The target was a bacterial protein containing a TonB-dependent receptor plug domain, and the binder was an antibody Fv. The site combined a short helix and the loop after it with neighbouring strands. All structures and binding effects described here were computed rather than measured.

Target: MITAEEIQSIQAATAFDAVQRLRPEFLRRGRVNVRDDTQALPVVYVDDVRYGGVDELKGIRASQVISIRYLNGADATTRYGTGHTGGALLVTTSASSTQGVESGPIRD

Starting Fv: VH: EVKLQESGPSLVKPSQTLSLTCSVTGDKIKNYPWSWIRQFPGNRLEYMGFVDDDGDTNYNPSLKSRISITRDTSKNQYYLDLNSVTTEDTAVYYCANILGTYWGQGTTVTVSS VL: DIELTQSPATLSVTPGNSVSISCRASQSLKDSADLQNLFWYQQKSHESPRLLIKYANELMSGIPSRFSGSGSGTDFTLSINSVETEDLAVYFCQQGRQQLRTFGGGTKLEIK

Backbone model:
Amino acid sequence: MITAEEIQSIQAATAFDAVQRLRPEFLRRGRVNVRDDTQALPVVYVDDVRYGGVDELKGIRASQVISIRYLNGADATTRYGTGHTGGALLVTTSASSTQGVESGPIRD
Amino acid sequence: EVKLQESGPSLVKPSQTLSLTCSVTGDKIKNYPWSWIRQFPGNRLEYMGFVDDDGDTNYNPSLKSRISITRDTSKNQYYLDLNSVTTEDTAVYYCANILGTYWGQGTTVTVSS
Amino acid sequence: DIELTQSPATLSVTPGNSVSISCRASQSLKDSADLQNLFWYQQKSHESPRLLIKYANELMSGIPSRFSGSGSGTDFTLSINSVETEDLAVYFCQQGRQQLRTFGGGTKLEIK
């Protein structure tokens, strides 16, 4: 797990920078024996909503991130179904702290 | 806002197929796994299965020979077919996303002659 | 299959008092992200279930702060501080650790 405290300590600009510098293993570098590279990389979830591939982390301001967790391929497949052999990155943001209603996490 | 609504017959005869539709608005069904859950008289909840964002399915083994969950992404709907029903299939049927953050209102299905 | 055992089956409370509901799993619900895959739902009469708490202790947006969840591994608790009359409902735990999700038997909260 990457914490907000760790992110602030390195002054990362984006969630991608934070992952690359603090937990580069979450990006699964090296050889992956799959036919589709997107199946070998984690799927990103922000506040429980599917956000996209790892490059989408570049659009998330590090100052908004409370935590980033890695869910491995087996557990991500259990939770979300097929297409998650590379696992999932679970991003929790402070944006949820300003909402007081049952709206979805990426609604504005 | 994501909204789910079940539709289908409220009465089905034994040995027939129960067919239900879940209509989804506010997001595209191809982006999420979607599930069916039923609630028996006496409040017991049973998870029936889901269809994932690749269109693959996972079913409760107790129902595997009788259940089919399908989807039509062009209509933004997904479906439950339960074959060879008996009175023990009388329940309230819910559609929901796999994480359980959105539920339909539920539809009561009675299996009776 | 992971079995969930809820206790008590029925709970009667005077408004303003606090209650706790237990859910025990037959196997650990902890995943590789160190999350506890235990979820709490509230179901009022003639309504669909409403998710109260995800991952054992994360309160859903819009749920009053008098609700809280705790526990890890196999033992989990839903707590309601200062119960209100609107809390009359059946409460369910649910596990998401396996592809076959299962629910507890429910706890009926009655208001005296």

Numbering runs sequentially along each chain, with binder residues marked heavy or light. At the start, the light chain met target D48, the stretch from R69 to N72 and the helix around D75 to R79, while the heavy chain covered target R79 to T82 and reached R50.

## Round 1: light R101P

Light R101, in CDR-L3, hydrogen-bonded to the backbone of target T78 and R79. With proline swapped in, the target was predicted to be held more weakly, and the starting design remained the current lead. Proline made no lasting contact and cannot donate hydrogen bonds, which probably explained the loss.

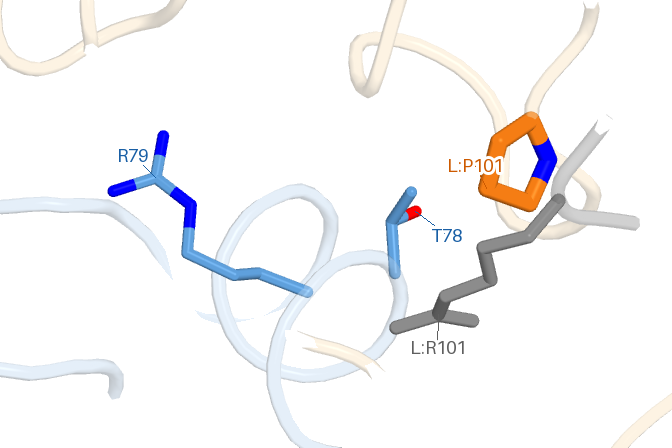
Light R101P beside target T78 and R79, with the old side chain gray, the new one orange and target residues blue. Here and below, any dashes link polar atoms that lie close in one sampled model; the text follows the consensus of the predictions, so the two can differ.

## Round 2: heavy D56S

In CDR-H2, heavy D56 lay against target T82 and hydrogen-bonded to it. Predicted binding with serine held, and the swap was not kept. Serine only grazed T82, and light R101 lost its bond to the target R79 backbone, so these contacts seemed to matter little here.

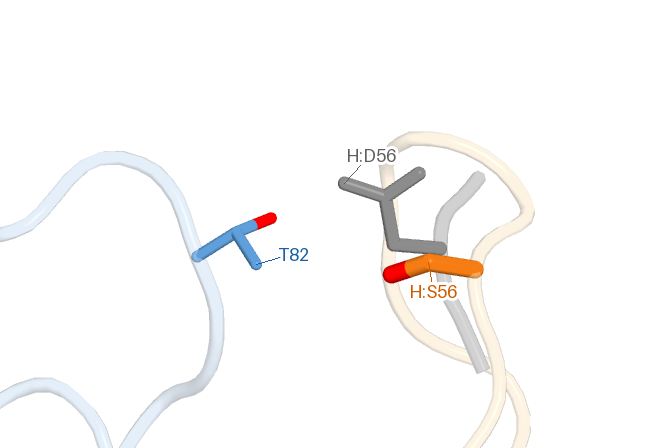
Heavy D56S beside target T82.

## Round 3: light S61L

Light S61, in CDR-L2, just brushed target Q99. It was changed to leucine, and computed affinity held steady, leaving the lead unchanged. Leucine rested against target G100, apparently too peripheral a contact to help.

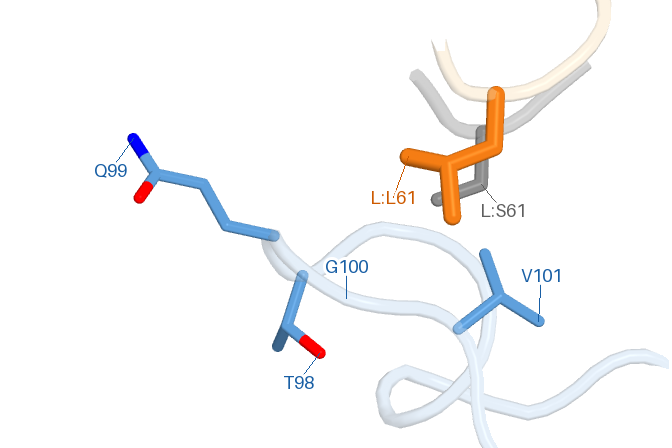
Light S61L with target T98, Q99, G100 and V101.

## Round 4: light G96A

Light G96, in CDR-L3, made only glancing contact with target T78. With alanine there, the target was expected to be held about as tightly, so glycine stayed. The added methyl group seemed to fit, but contact with T78 remained marginal.

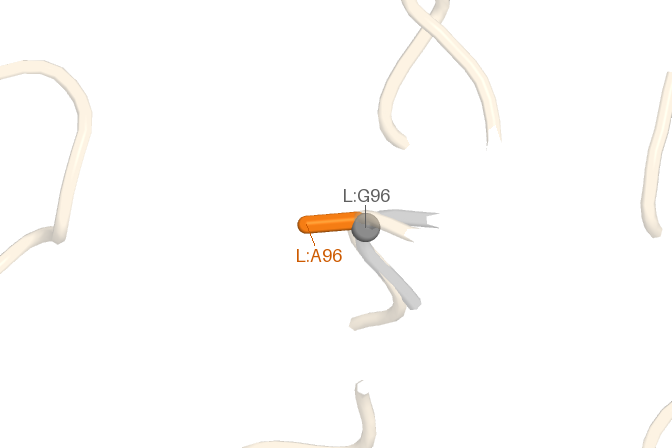
Light G96A, with no target residue near enough to draw.

## Round 5: light S32E

Light S32, in CDR-L1, sat against target N72 and hydrogen-bonded to its backbone and side chain, while both its hydroxyl and its own backbone bonded to target D75. Modelled binding with glutamate worsened sharply, and the swap was dropped. No reliable pose emerged, but a longer, negative side chain would plausibly crowd this spot and repel D75.

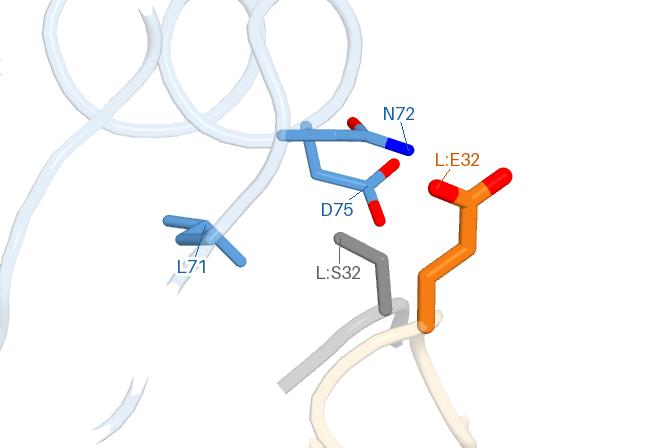
Light S32E laid onto the earlier design's pose, with target L71, N72 and D75.

## Round 6: light D31Y

Next door, light D31 formed a salt bridge with target R79 and leaned on target L71. Tyrosine took its place, and predicted affinity fell steeply, so aspartate stayed. The complex could not be placed with confidence, which left lost charge and added bulk as possible causes.

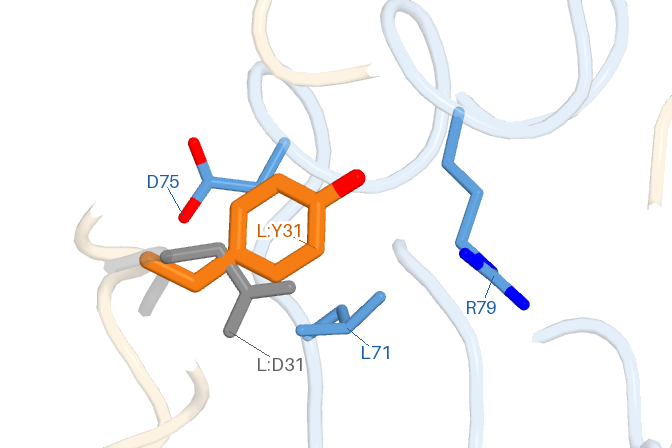
Light D31Y with target L71, D75 and R79.

## Round 7: light Q99A

Light Q99, in CDR-L3, rested against target T78. Trimming it to alanine left the predicted hold on the target about equal, and the lead stood. Alanine scarcely reached T78, suggesting that the glutamine's packing contributed little.

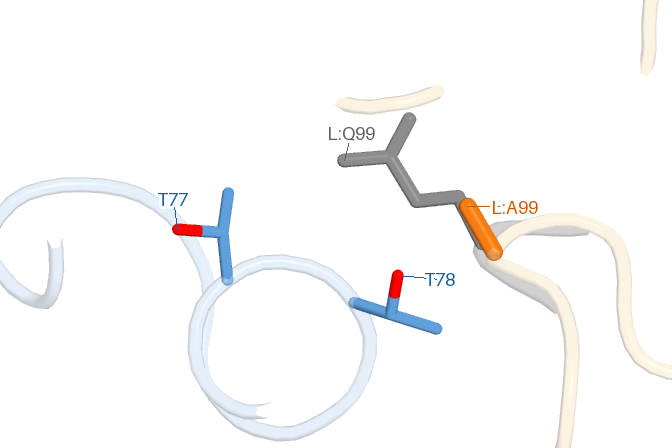
Light Q99A beside target T77 and T78.

## Round 8: light D31V

This swap put valine at light D31, the residue touching target L71 and paired with R79. Computed binding worsened greatly, and valine was discarded. Again there was no trustworthy pose. Since a compact hydrophobic residue fared as badly as a large aromatic one, the missing carboxylate seemed a likelier cause than size alone.

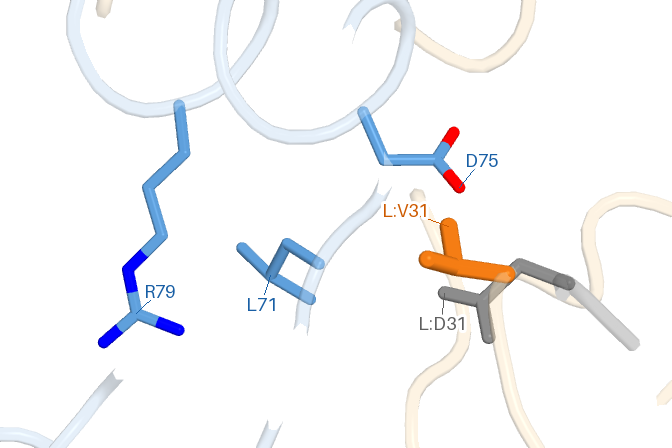
Light D31V with target L71, D75 and R79.

## Round 9: light S61T

Light S61, with its faint touch on target Q99, was changed to threonine. Modelled affinity held steady, and serine was retained. Threonine skimmed target S96, S97 and V101, and elsewhere heavy Y32 settled against target V49, without evident benefit.

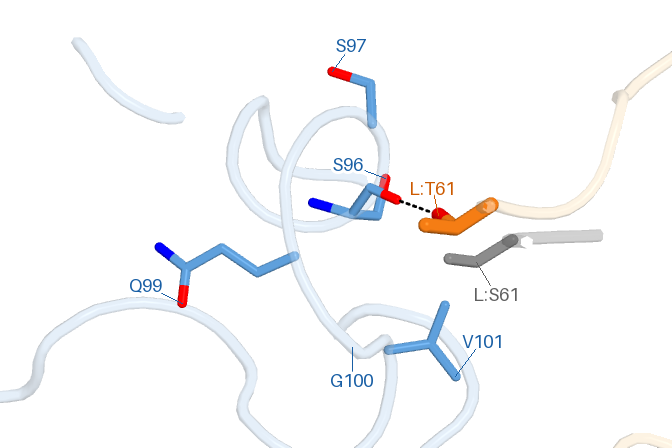
Light S61T near target S96, S97, Q99, G100 and V101.

## Round 10: light A33V

Light A33, in CDR-L1, nestled against target R69 and L71, its backbone hydrogen-bonding to R69. With valine there, the target was predicted to be held far more weakly, so alanine stayed. The pose was too uncertain to read contacts from, but a branched side chain may not have fitted where the backbone approached so closely.

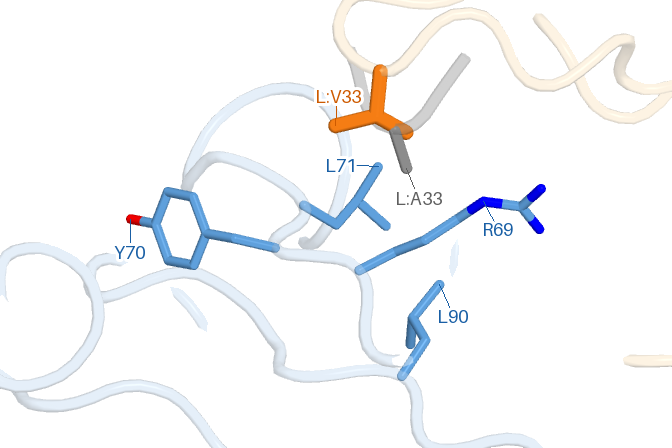
Light A33V with target R69, Y70, L71 and L90.

## Round 11: heavy F50S

Heavy F50, in CDR-H2, lay over target G81. Predicted binding with serine held, and the lead did not change. Serine had no persistent contact with the target, so the ring's packing appeared dispensable.

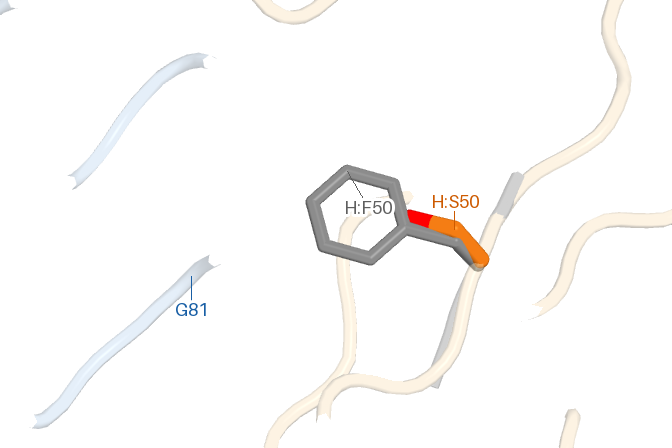
Heavy F50S beside target G81.

## Round 12: heavy D53F

Heavy D53, also in CDR-H2, formed a salt bridge with target R50. It was replaced by phenylalanine, and computed affinity rose, making this variant the current lead. The ring packed among target Y45, R50, Y80 and H84, while light S61 came to rest on target S97. Covering this largely aromatic patch was probably worth more than a salt bridge competing with water.

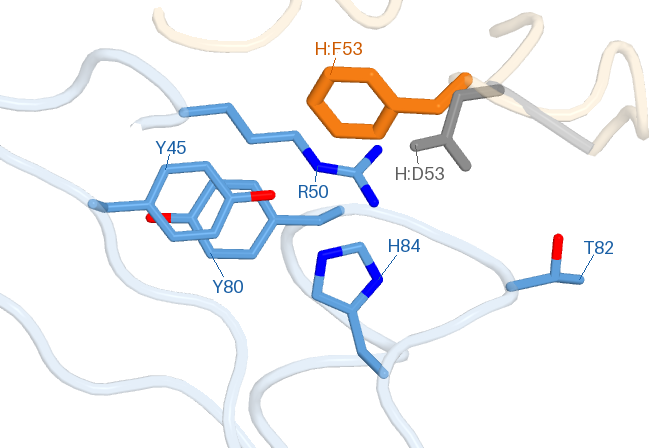
Heavy D53F with target Y45, R50, Y80, T82 and H84.

## Round 13: heavy N31S

In the new lead, heavy N31 of CDR-H1 only grazed target R107. With serine, the target was expected to be held about equally well, and the swap was not carried forward. Serine found no stable partner, and light S61 lost a hydrogen bond to the target S97 backbone, but neither contact seemed important.

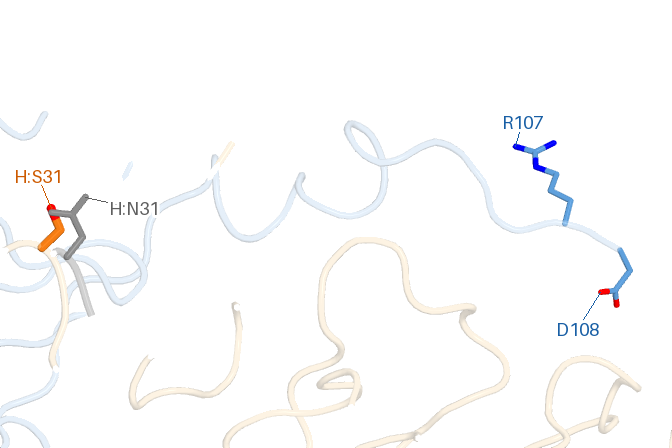
Heavy N31S near target R107 and D108.

## Round 14: light S32N

Asparagine replaced light S32, the serine bonded to target N72 and D75. Modelled binding worsened severely, and the lead stood. Yet asparagine bonded to the backbone of target Y70 and N72, lay against L71 and N72, and kept its own backbone bond to D75. Gone were the serine's side-chain bonds to the N72 and D75 side chains, along with light S61's contacts with target S97. Taken with glutamate, this neutral swap suggested a need for a small hydroxyl that charge repulsion alone could not explain.

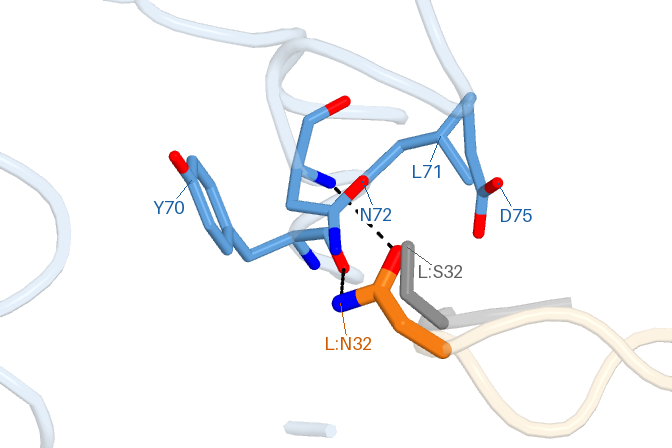
Light S32N with target Y70, L71, N72 and D75.

## Round 15: heavy I98R

Heavy I98, in CDR-H3, hardly reached target R79. It was swapped for arginine, and predicted affinity rose, giving a new lead that also kept heavy F53. Arginine hydrogen-bonded to the backbone of target T78 and R79. Carbonyls near the end of a helix suit a positive donor, which probably outweighed the loss of light N37's bond to target R79 and light S61's contacts with target S97.

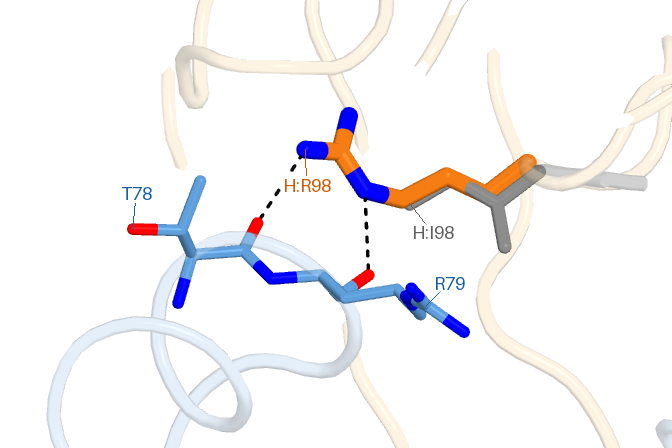
Heavy I98R beside target T78 and R79.

## Round 16: heavy D52L

Heavy D52, in CDR-H2, touched target G81 and hydrogen-bonded to the backbone and side chain of T82. With leucine, the computed hold on the target was far weaker, and the swap was rejected. Leucine lay against target Y80 instead. Heavy D56 stopped packing against T82 and light Q99 lost a bond to the target T77 backbone, although light N37 regained its bond to target R79. The aspartate had likely anchored this target loop in a way no hydrocarbon could.

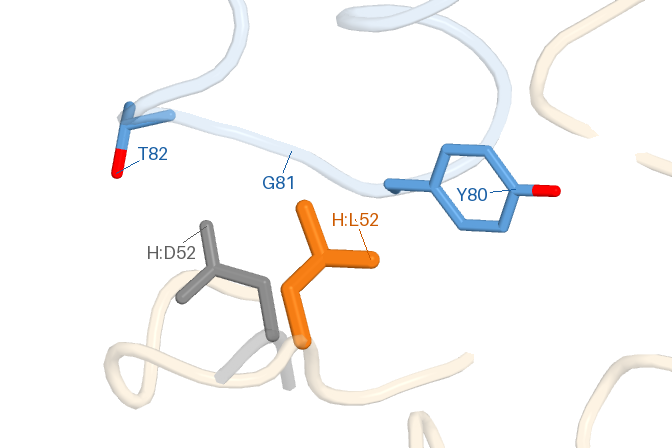
Heavy D52L with target Y80, G81 and T82.

## Round 17: light Y55W

Light Y55, in CDR-L2, pressed against target R79 and hydrogen-bonded to it. Predicted binding with tryptophan held, so tyrosine stayed. Tryptophan touched target D48 and R79 and bonded to D48, while heavy R98 gained packing against R79. However, light E58 came near the like-charged D48, and light Q99 lost its bond to the target T77 backbone, so gains and losses may have cancelled.

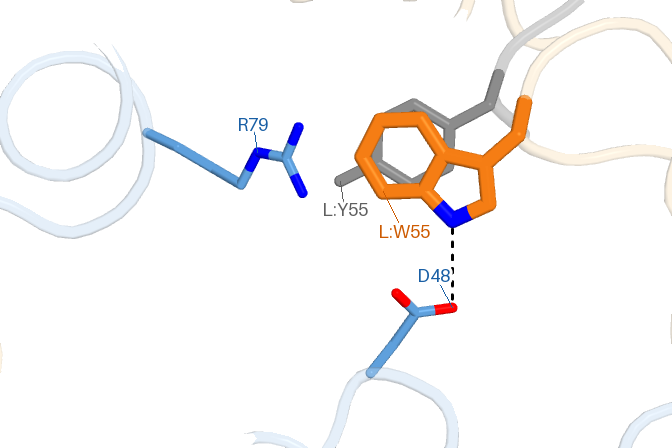
Light Y55W beside target D48 and R79.

## The resulting design

The best design carried heavy D53F and heavy I98R. It was predicted to bind far better than the starting Fv, with a confidently modelled interface.

Final Fv: VH: EVKLQESGPSLVKPSQTLSLTCSVTGDKIKNYPWSWIRQFPGNRLEYMGFVDFDGDTNYNPSLKSRISITRDTSKNQYYLDLNSVTTEDTAVYYCANRLGTYWGQGTTVTVSS VL: DIELTQSPATLSVTPGNSVSISCRASQSLKDSADLQNLFWYQQKSHESPRLLIKYANELMSGIPSRFSGSGSGTDFTLSINSVETEDLAVYFCQQGRQQLRTFGGGTKLEIK

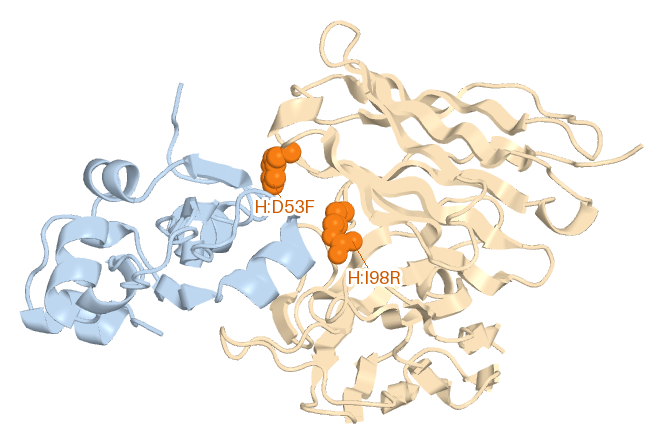
The whole final complex, with the target pale blue, the binder pale orange, and heavy F53 and R98 as orange spheres.

## What this target wanted

On the light chain, the predictions favored a precisely fitted CDR-L1: aspartate at light 31 for target R79, serine at light 32 for target N72 and D75, and a small alanine at light 33 against target R69 and L71. Salt bridges from light K54 to target D48 and from light R97 to target D75 persisted, though they were never tested.

On the heavy chain, they favored a hydrogen-bonding aspartate at heavy 52 for target T82, an aromatic ring at heavy 53 among target Y45, R50, Y80 and H84, and arginine at heavy 98 for the backbone of target T78 and R79. Light R101 bonded to that backbone at the start but not in the final model, suggesting that a donor there was useful from either chain.

The swaps to avoid were those that enlarged light 32 or 33, put hydrophobic residues in place of light D31 or heavy D52, or, at least in the starting design, put proline at light 101. The swaps tried at heavy 31, 50 and 56 and at light 55, 61, 96 and 99 made little predicted difference.